Substitutions in a nanobody against an alpha/beta hydrolase fold-3 domain-containing protein

Target, an alpha/beta hydrolase fold-3 domain-containing protein: MLNPSPPTSFLIDSPNGKLEIDVLWQNNNPHDPNTDRVALLCHPNPLGQGTMMNKIVTTMYRFARDAKMHVVRFNYRGVGKSTGQYGHMMGEIEDALTVLQWLMTQTKARQLWLGGFSFGGYVAMSLAQMLVEQGKNLGIDEFELTDLALIAPSIEKHDTAVIRLPTAKTFMIYGDHDEFVSPSSMADFAKQFGIRYTVVADASHFFHGKLTELKDLLANYSS

Starting nanobody binder, numbered sequentially rather than by an antibody scheme: QVQLAESGGGLVQAGGSLRLSCAASGRTSDIFAMGWFRQAPGKERDFVAGINLLFDYTYYADSVKGRFTITRDNYKNTLYLQMDSLKPEDTAVYYCKGVYPDPELDILDSVWGQGTLVTVSS

All structures and binding changes here come from a computer model's assessment of predicted interfaces, not from measurements.

Step 1. Is binding up, down or flat after changing the binder's threonine 58 to serine and leucine 108 to histidine? Prediction: Far down. In the starting design, Thr58 makes no steady contact, while Leu108, in the CDR3 loop, rests against the target's Tyr122, Ser154, Ile155 and Glu156 and shares a backbone hydrogen bond with Ile155. The variant cannot be placed reliably. A polar ring may suit that site poorly, though the two substitutions cannot be separated. The starting design remains the current lead.

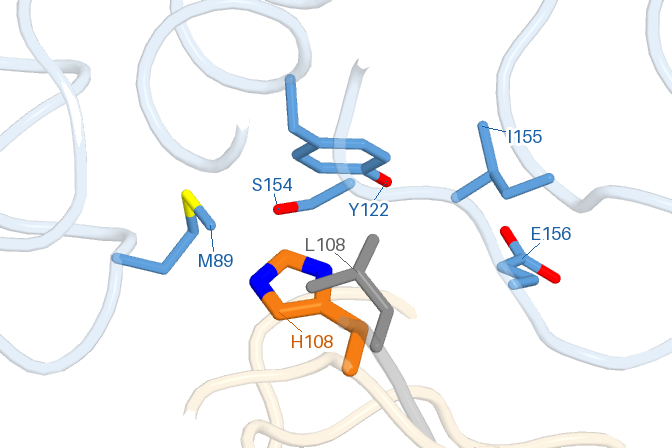
Leucine 108 to histidine, overlaid on the earlier pose, with the old side chain gray, the new one orange and target residues including Tyr122 and Ile155 blue. The close-ups each come from a single predicted structure, whose polar contacts are dashed; the text goes by what most predictions agree on, which may be fewer bonds.

Step 2. Could changing aspartate 56 to asparagine and isoleucine 107 to valine cost the binder some of its grip? Prediction: Yes, the grip loosens. Asp56 has no consistent partner, whereas Ile107 lies against the target's Lys157 and Val181. Valine is one carbon smaller and asparagine removes a negative charge, but without a dependable structure for the variant, neither can be blamed. Both are dropped.

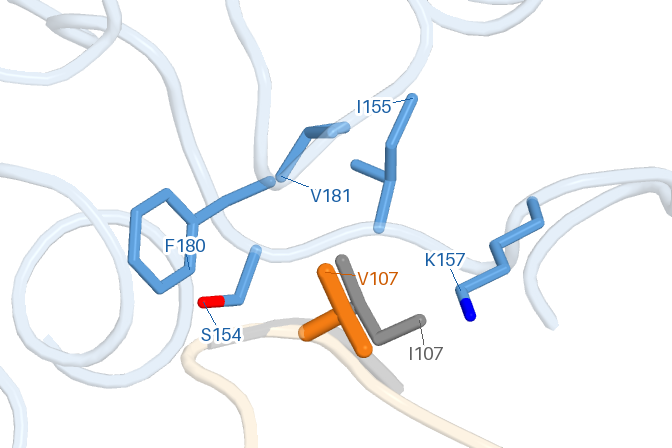
Isoleucine 107 to valine, near target Lys157, Phe180 and Val181.

Step 3. If the binder's leucine 54 were changed to tyrosine, would binding suffer? Prediction: Yes, it would suffer badly. Leu54, in CDR2, sits against Met90, Ile93 and Glu94 on a target helix. Tyrosine brings a larger ring and a hydroxyl group, and in this design it leaves the binding position uncertain. The old contacts alone do not explain the loss. The current lead is unchanged.

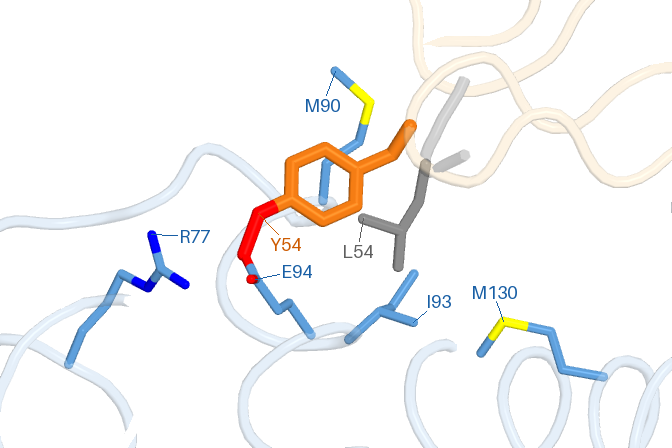
Leucine 54 to tyrosine, near target Met90, Ile93 and Glu94.

Step 4. Is binding enhanced by changing the binder's proline 101 to alanine? Prediction: No, it is greatly diminished. Pro101, in CDR3, leans on the target's His88, and the alanine variant has no clear bound arrangement. Proline restricts the backbone, so its removal may alter this design's loop shape as well as the contact. Pro101 stays.

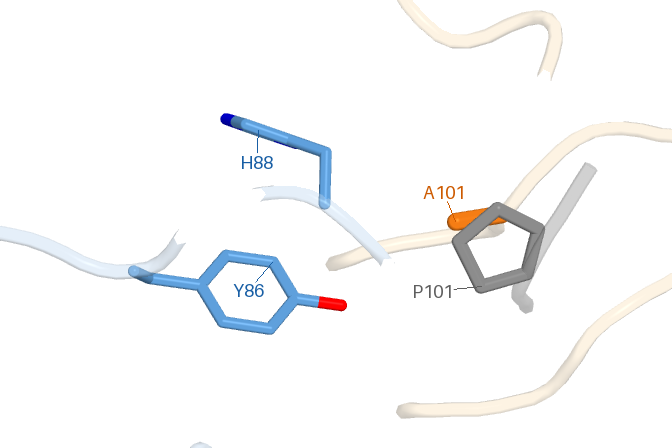
Proline 101 to alanine, overlaid on the earlier pose beside target Tyr86 and His88.

Step 5. Is changing the binder's isoleucine 107 to valine and leucine 108 to phenylalanine expected to strengthen or weaken binding? Prediction: It weakens it. The original pair covers the target's Tyr122, Val181 and the stretch from Ser154 to Lys157; the new contacts cannot be assigned with confidence. Phenylalanine keeps position 108 hydrophobic, so shape may matter there, but valine also appears in the weaker design of step 2 and could contribute. Neither is kept.

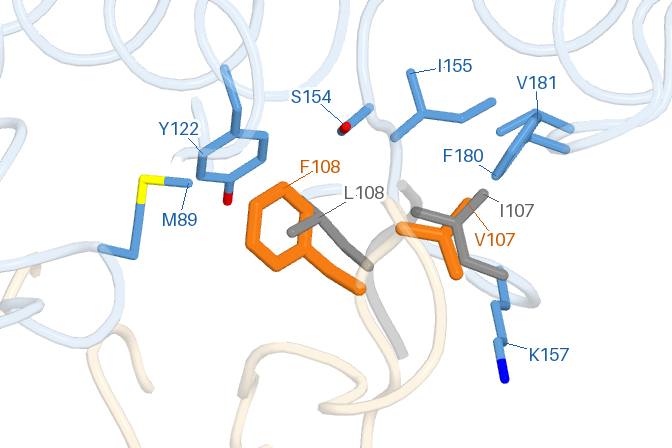
Isoleucine 107 to valine and leucine 108 to phenylalanine, near target Tyr122, Ile155 and Val181.

Step 6. Does binding survive intact when the binder's isoleucine 107 is changed to threonine? Prediction: Yes, and it improves. Thr107 keeps the contact with target Val181 but gives up the one with Lys157. Next door, the binder's Asp106 gains a hydrogen bond to target Asn45 and loses those to Ser154 and the Phe119 backbone. The binder's Ser110 also loses its bond to target His158. A small polar side chain may let the loop settle differently, although these contacts do not clearly account for the gain. This variant becomes the current lead.

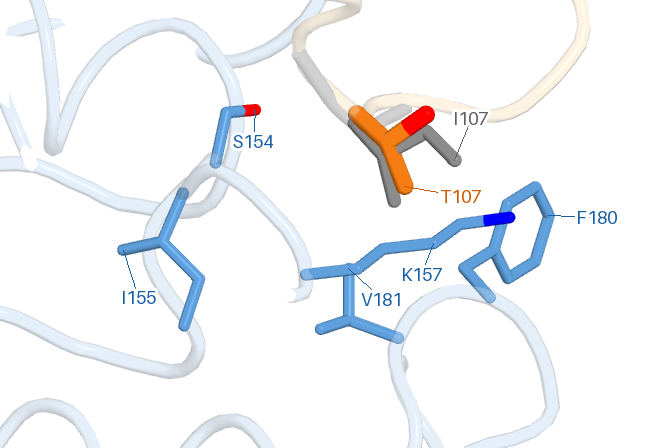
Isoleucine 107 to threonine, near target Lys157, Phe180 and Val181.

Step 7. Up, down or flat: where does binding go after changing the binder's asparagine 52 to tyrosine? Prediction: Sharply down. Asn52, in CDR2, has no stable contact to lose, yet the variant finds no convincing position on the target. Perhaps the large ring crowds the interface or disturbs its own loop. The substitution is discarded.

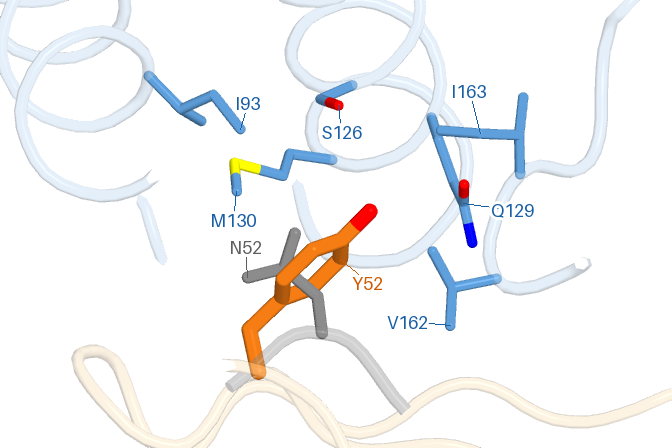
Asparagine 52 to tyrosine, near target Ile93, Ser126 and Met130.

Step 8. Could changing leucine 105 to lysine loosen the binder's grip? Prediction: Yes, it loosens considerably. Leu105, in CDR3, only grazes the target's Phe180, and the variant's placement is unresolved. A positive charge may be unwelcome beside that aromatic ring, though so light a contact hardly explains so large a loss. The current lead keeps Leu105.

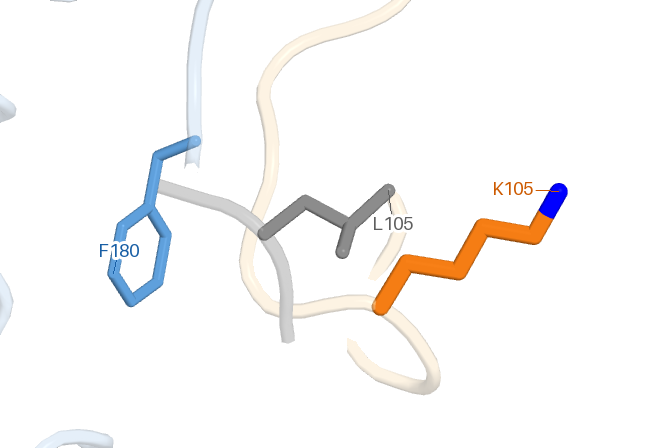
Leucine 105 to lysine, overlaid on the earlier pose beside target Phe180.

Step 9. If the binder's asparagine 52 were changed to histidine and leucine 54 to tyrosine, would binding suffer? Prediction: Yes, severely. Asn52 has no steady partner, while Leu54 meets the target's Met90, Ile93 and Glu94. No trustworthy complex emerges with the two rings in place. The result resembles step 3, which casts suspicion on tyrosine in this setting, but histidine's effect is not isolated. The pair is set aside.

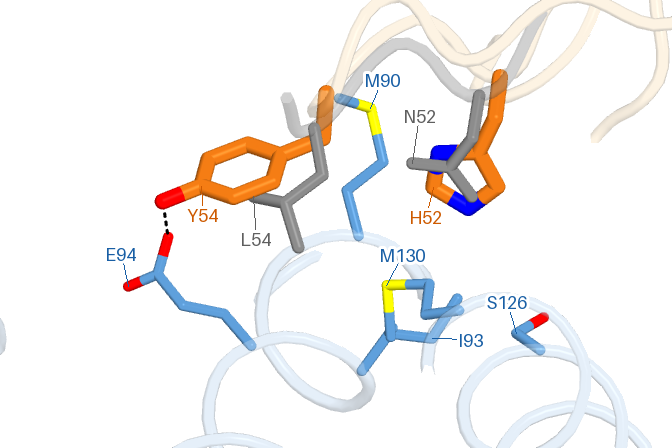
Asparagine 52 to histidine and leucine 54 to tyrosine, near target Met90, Ile93, Glu94 and Ser126.

Step 10. Is binding enhanced by changing the binder's asparagine 52 to histidine and leucine 108 to isoleucine? Prediction: Yes, it is enhanced. Ile108 retains leucine's contacts with target Tyr122, Ser154, Ile155 and Glu156, and its backbone now hydrogen bonds to those of Ile155 and Lys157. His52 brushes target Ile93 and Ser126, while the binder's Lys97 loses contact with target Val162. Isoleucine branches close to the main chain and favors an extended shape, which may help the backbones pair, but either substitution could contribute. Both join Thr107 in the current lead.

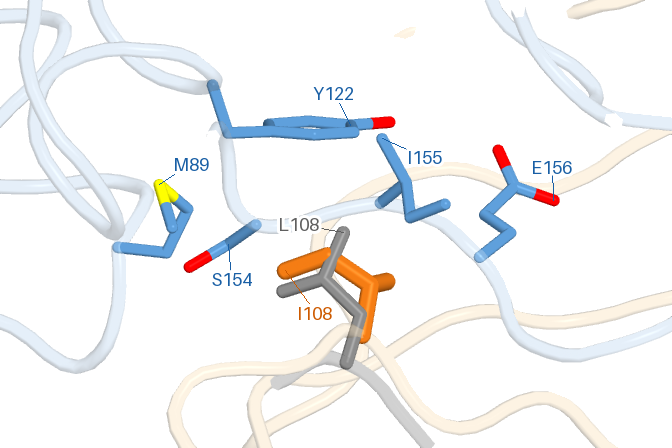
Leucine 108 to isoleucine, near target Tyr122, Ser154, Ile155 and Glu156.

Step 11. Is changing the binder's threonine 107 to tyrosine and aspartate 109 to tryptophan predicted to strengthen or weaken binding? Prediction: It weakens it greatly. In the current lead, Thr107 touches target Lys157 and Val181, and Asp109 forms a salt bridge with that lysine. Tyr107 holds on to Val181 and adds a hydrogen bond to the target's Ser182 backbone, but Trp109 finds no lasting partner. Losing both contacts with Lys157, especially the charge pair, plausibly outweighs the new bond. Neither substitution is retained.

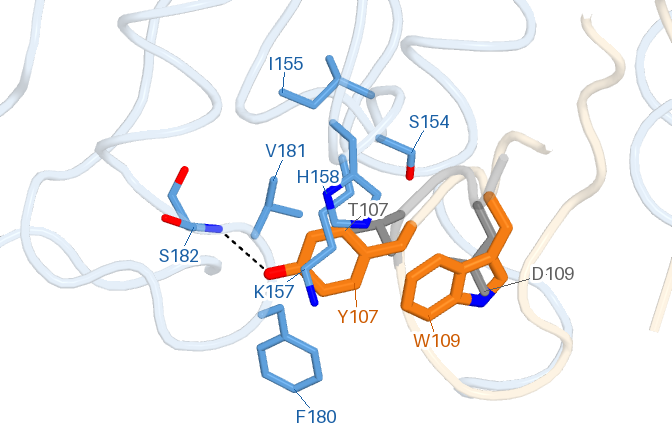
Threonine 107 to tyrosine and aspartate 109 to tryptophan, near target Lys157, Val181 and Ser182.

Step 12. Does binding survive intact after changing the binder's aspartate 106 to glutamine and isoleucine 108 to lysine? Prediction: No, it weakens sharply. Asp106 hydrogen bonds to target Asn45, bonds through its backbone to Ser154 and touches Phe180. Ile108 nestles beside target Tyr122 and Ile155. The variant has no reliable fit, possibly because it removes a useful negative charge, puts a positive one into a partly hydrophobic site, or both. The current lead stands.

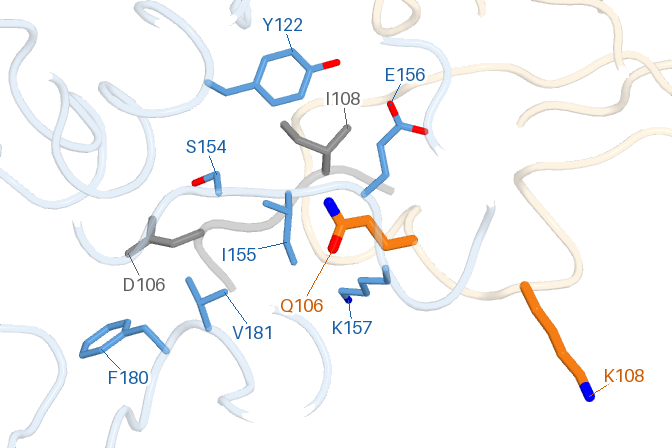
Aspartate 106 to glutamine and isoleucine 108 to lysine, overlaid on the earlier pose near target Tyr122, Ser154 and Phe180.

Step 13. Is binding up, down or flat after changing the binder's threonine 58 to glutamate and isoleucine 108 to tyrosine? Prediction: Down by a wide margin. Thr58 merely skims target Gln134, whereas Ile108 supplies both packing and backbone pairing around target Ile155. How the variant would sit is unclear. Together with steps 1 and 5, this suggests that rings fit poorly at 108, though glutamate's added charge may also hurt. Both are dropped.

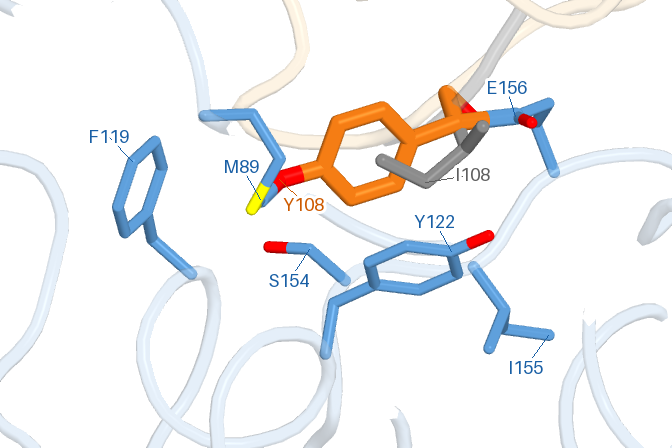
Isoleucine 108 to tyrosine, near target Met89, Phe119, Tyr122 and Ile155.

Step 14. Could changing leucine 53 to tyrosine and tyrosine 59 to glutamate cost the binder some grip? Prediction: Yes, a great deal. In CDR2, Leu53 makes only glancing contact with target Met90, but Tyr59 lies across target Gln129, Val162 and Arg164 and hydrogen bonds to the Val162 backbone. The variant yields no credible arrangement. Glutamate probably cannot replace the ring's broad surface and reach, although added bulk at 53 may share the blame. Neither is carried forward.

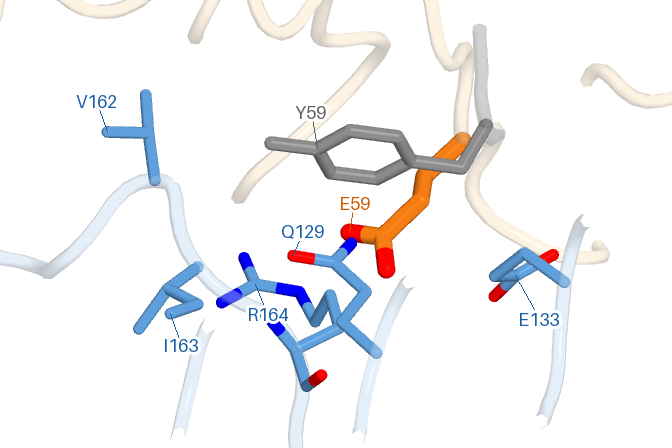
Tyrosine 59 to glutamate, overlaid on the earlier pose near target Gln129, Val162 and Arg164.

Step 15. If the binder's leucine 54 were changed to tyrosine and threonine 58 to serine, would binding suffer? Prediction: No, it would improve. Tyr54 keeps the contacts with target Met90 and Glu94, leaves Ile93 and adds a hydrogen bond to Glu94, whose carboxylate suits a hydroxyl partner. Ser58 lightly touches target Glu133 instead of Gln134. The binder shifts: its Phe55 trades target Leu97 for Ile93 and Glu94, and its Tyr57 hydrogen bonds to target Gln129. Only Ser58 and Ile108 distinguish this design from that of step 9, so tyrosine's value seems to depend on the surrounding sequence. Both substitutions enter the current lead.

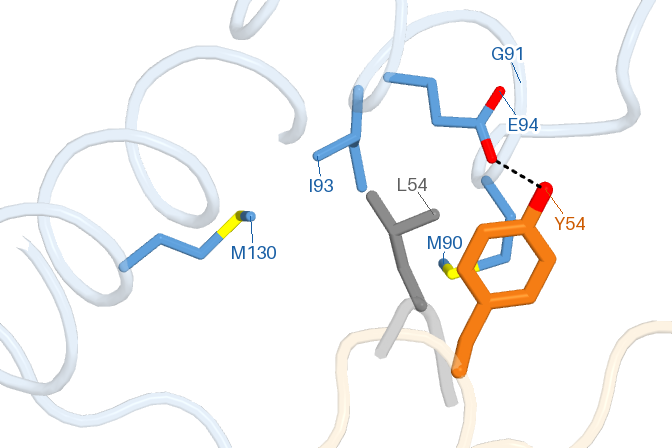
Leucine 54 to tyrosine, with target Met90, Ile93, Glu94 and Met130.

Step 16. Is binding enhanced by changing the binder's aspartate 56 to glycine and proline 101 to threonine? Prediction: No, it is essentially unaltered. Asp56's backbone hydrogen bond to target Gln134 gives way to a faint contact. Pro101 has no steady contact in the current lead, which may explain the contrast with step 4, and Thr101 just reaches target His88. Elsewhere, the binder's Ala33 gains target Val162, its Phe37 loses target Ala161, and its Tyr57 and Tyr59 lose a hydrogen bond and packing, respectively, with target Gln129. Neither substitution is adopted.

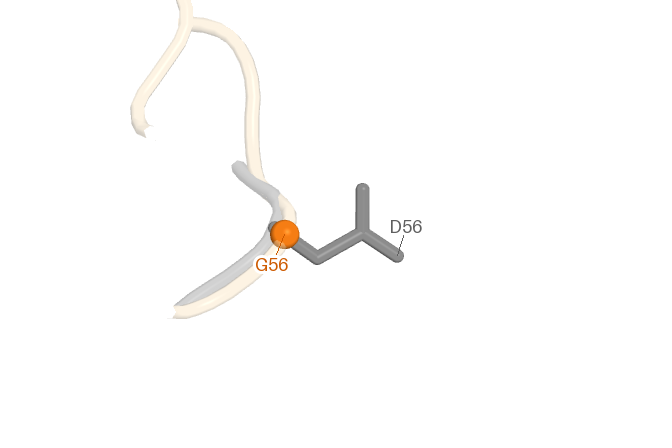
Aspartate 56 to glycine, with no target residue close enough to be drawn.

The best design overall comes from step 15. It carries His52, Tyr54, Ser58, Thr107 and Ile108, has a confidently modelled interface, and is predicted to bind far better than the start.

Final sequence: QVQLAESGGGLVQAGGSLRLSCAASGRTSDIFAMGWFRQAPGKERDFVAGIHLYFDYSYYADSVKGRFTITRDNYKNTLYLQMDSLKPEDTAVYYCKGVYPDPELDTIDSVWGQGTLVTVSS

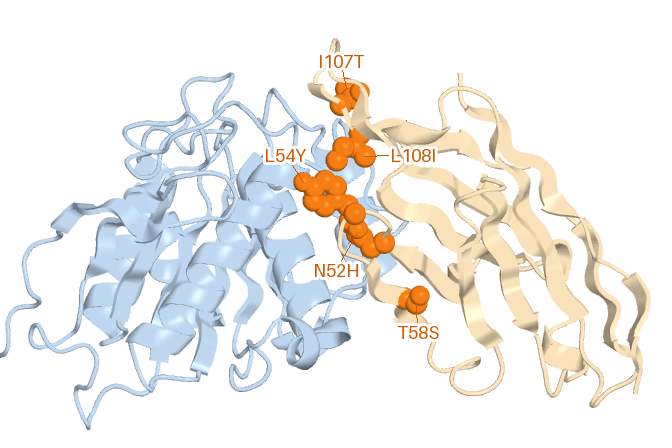
The whole final complex, with the target pale blue, the binder pale orange and side chains that differ from the start as orange spheres.

In CDR3, the predictions favor small, polar threonine at 107 and a branched aliphatic residue at 108. In the final complex, Ile108 contacts target Met89 and Tyr122 and pairs backbones with Lys157 and Asp159. Complementary charges surround it: the binder's Asp106 meets target Lys157, and its Lys97 meets target Asp159. In CDR2, the predictions favor aromatic side chains along the target's helices, with Tyr54 at target Glu94, Phe55 at Ile93 and Met130, and Tyr57 and Tyr59 around Gln129 and Glu133. Tyr54 is favored only alongside the other retained substitutions.

The predictions disfavor tyrosine at binder position 52, lysine at 105 and, in the starting design, alanine at 101. Less directly, because the evidence comes from paired substitutions, they also argue against rings or a positive charge at 108 and against giving up Tyr59, Asp106 or Asp109.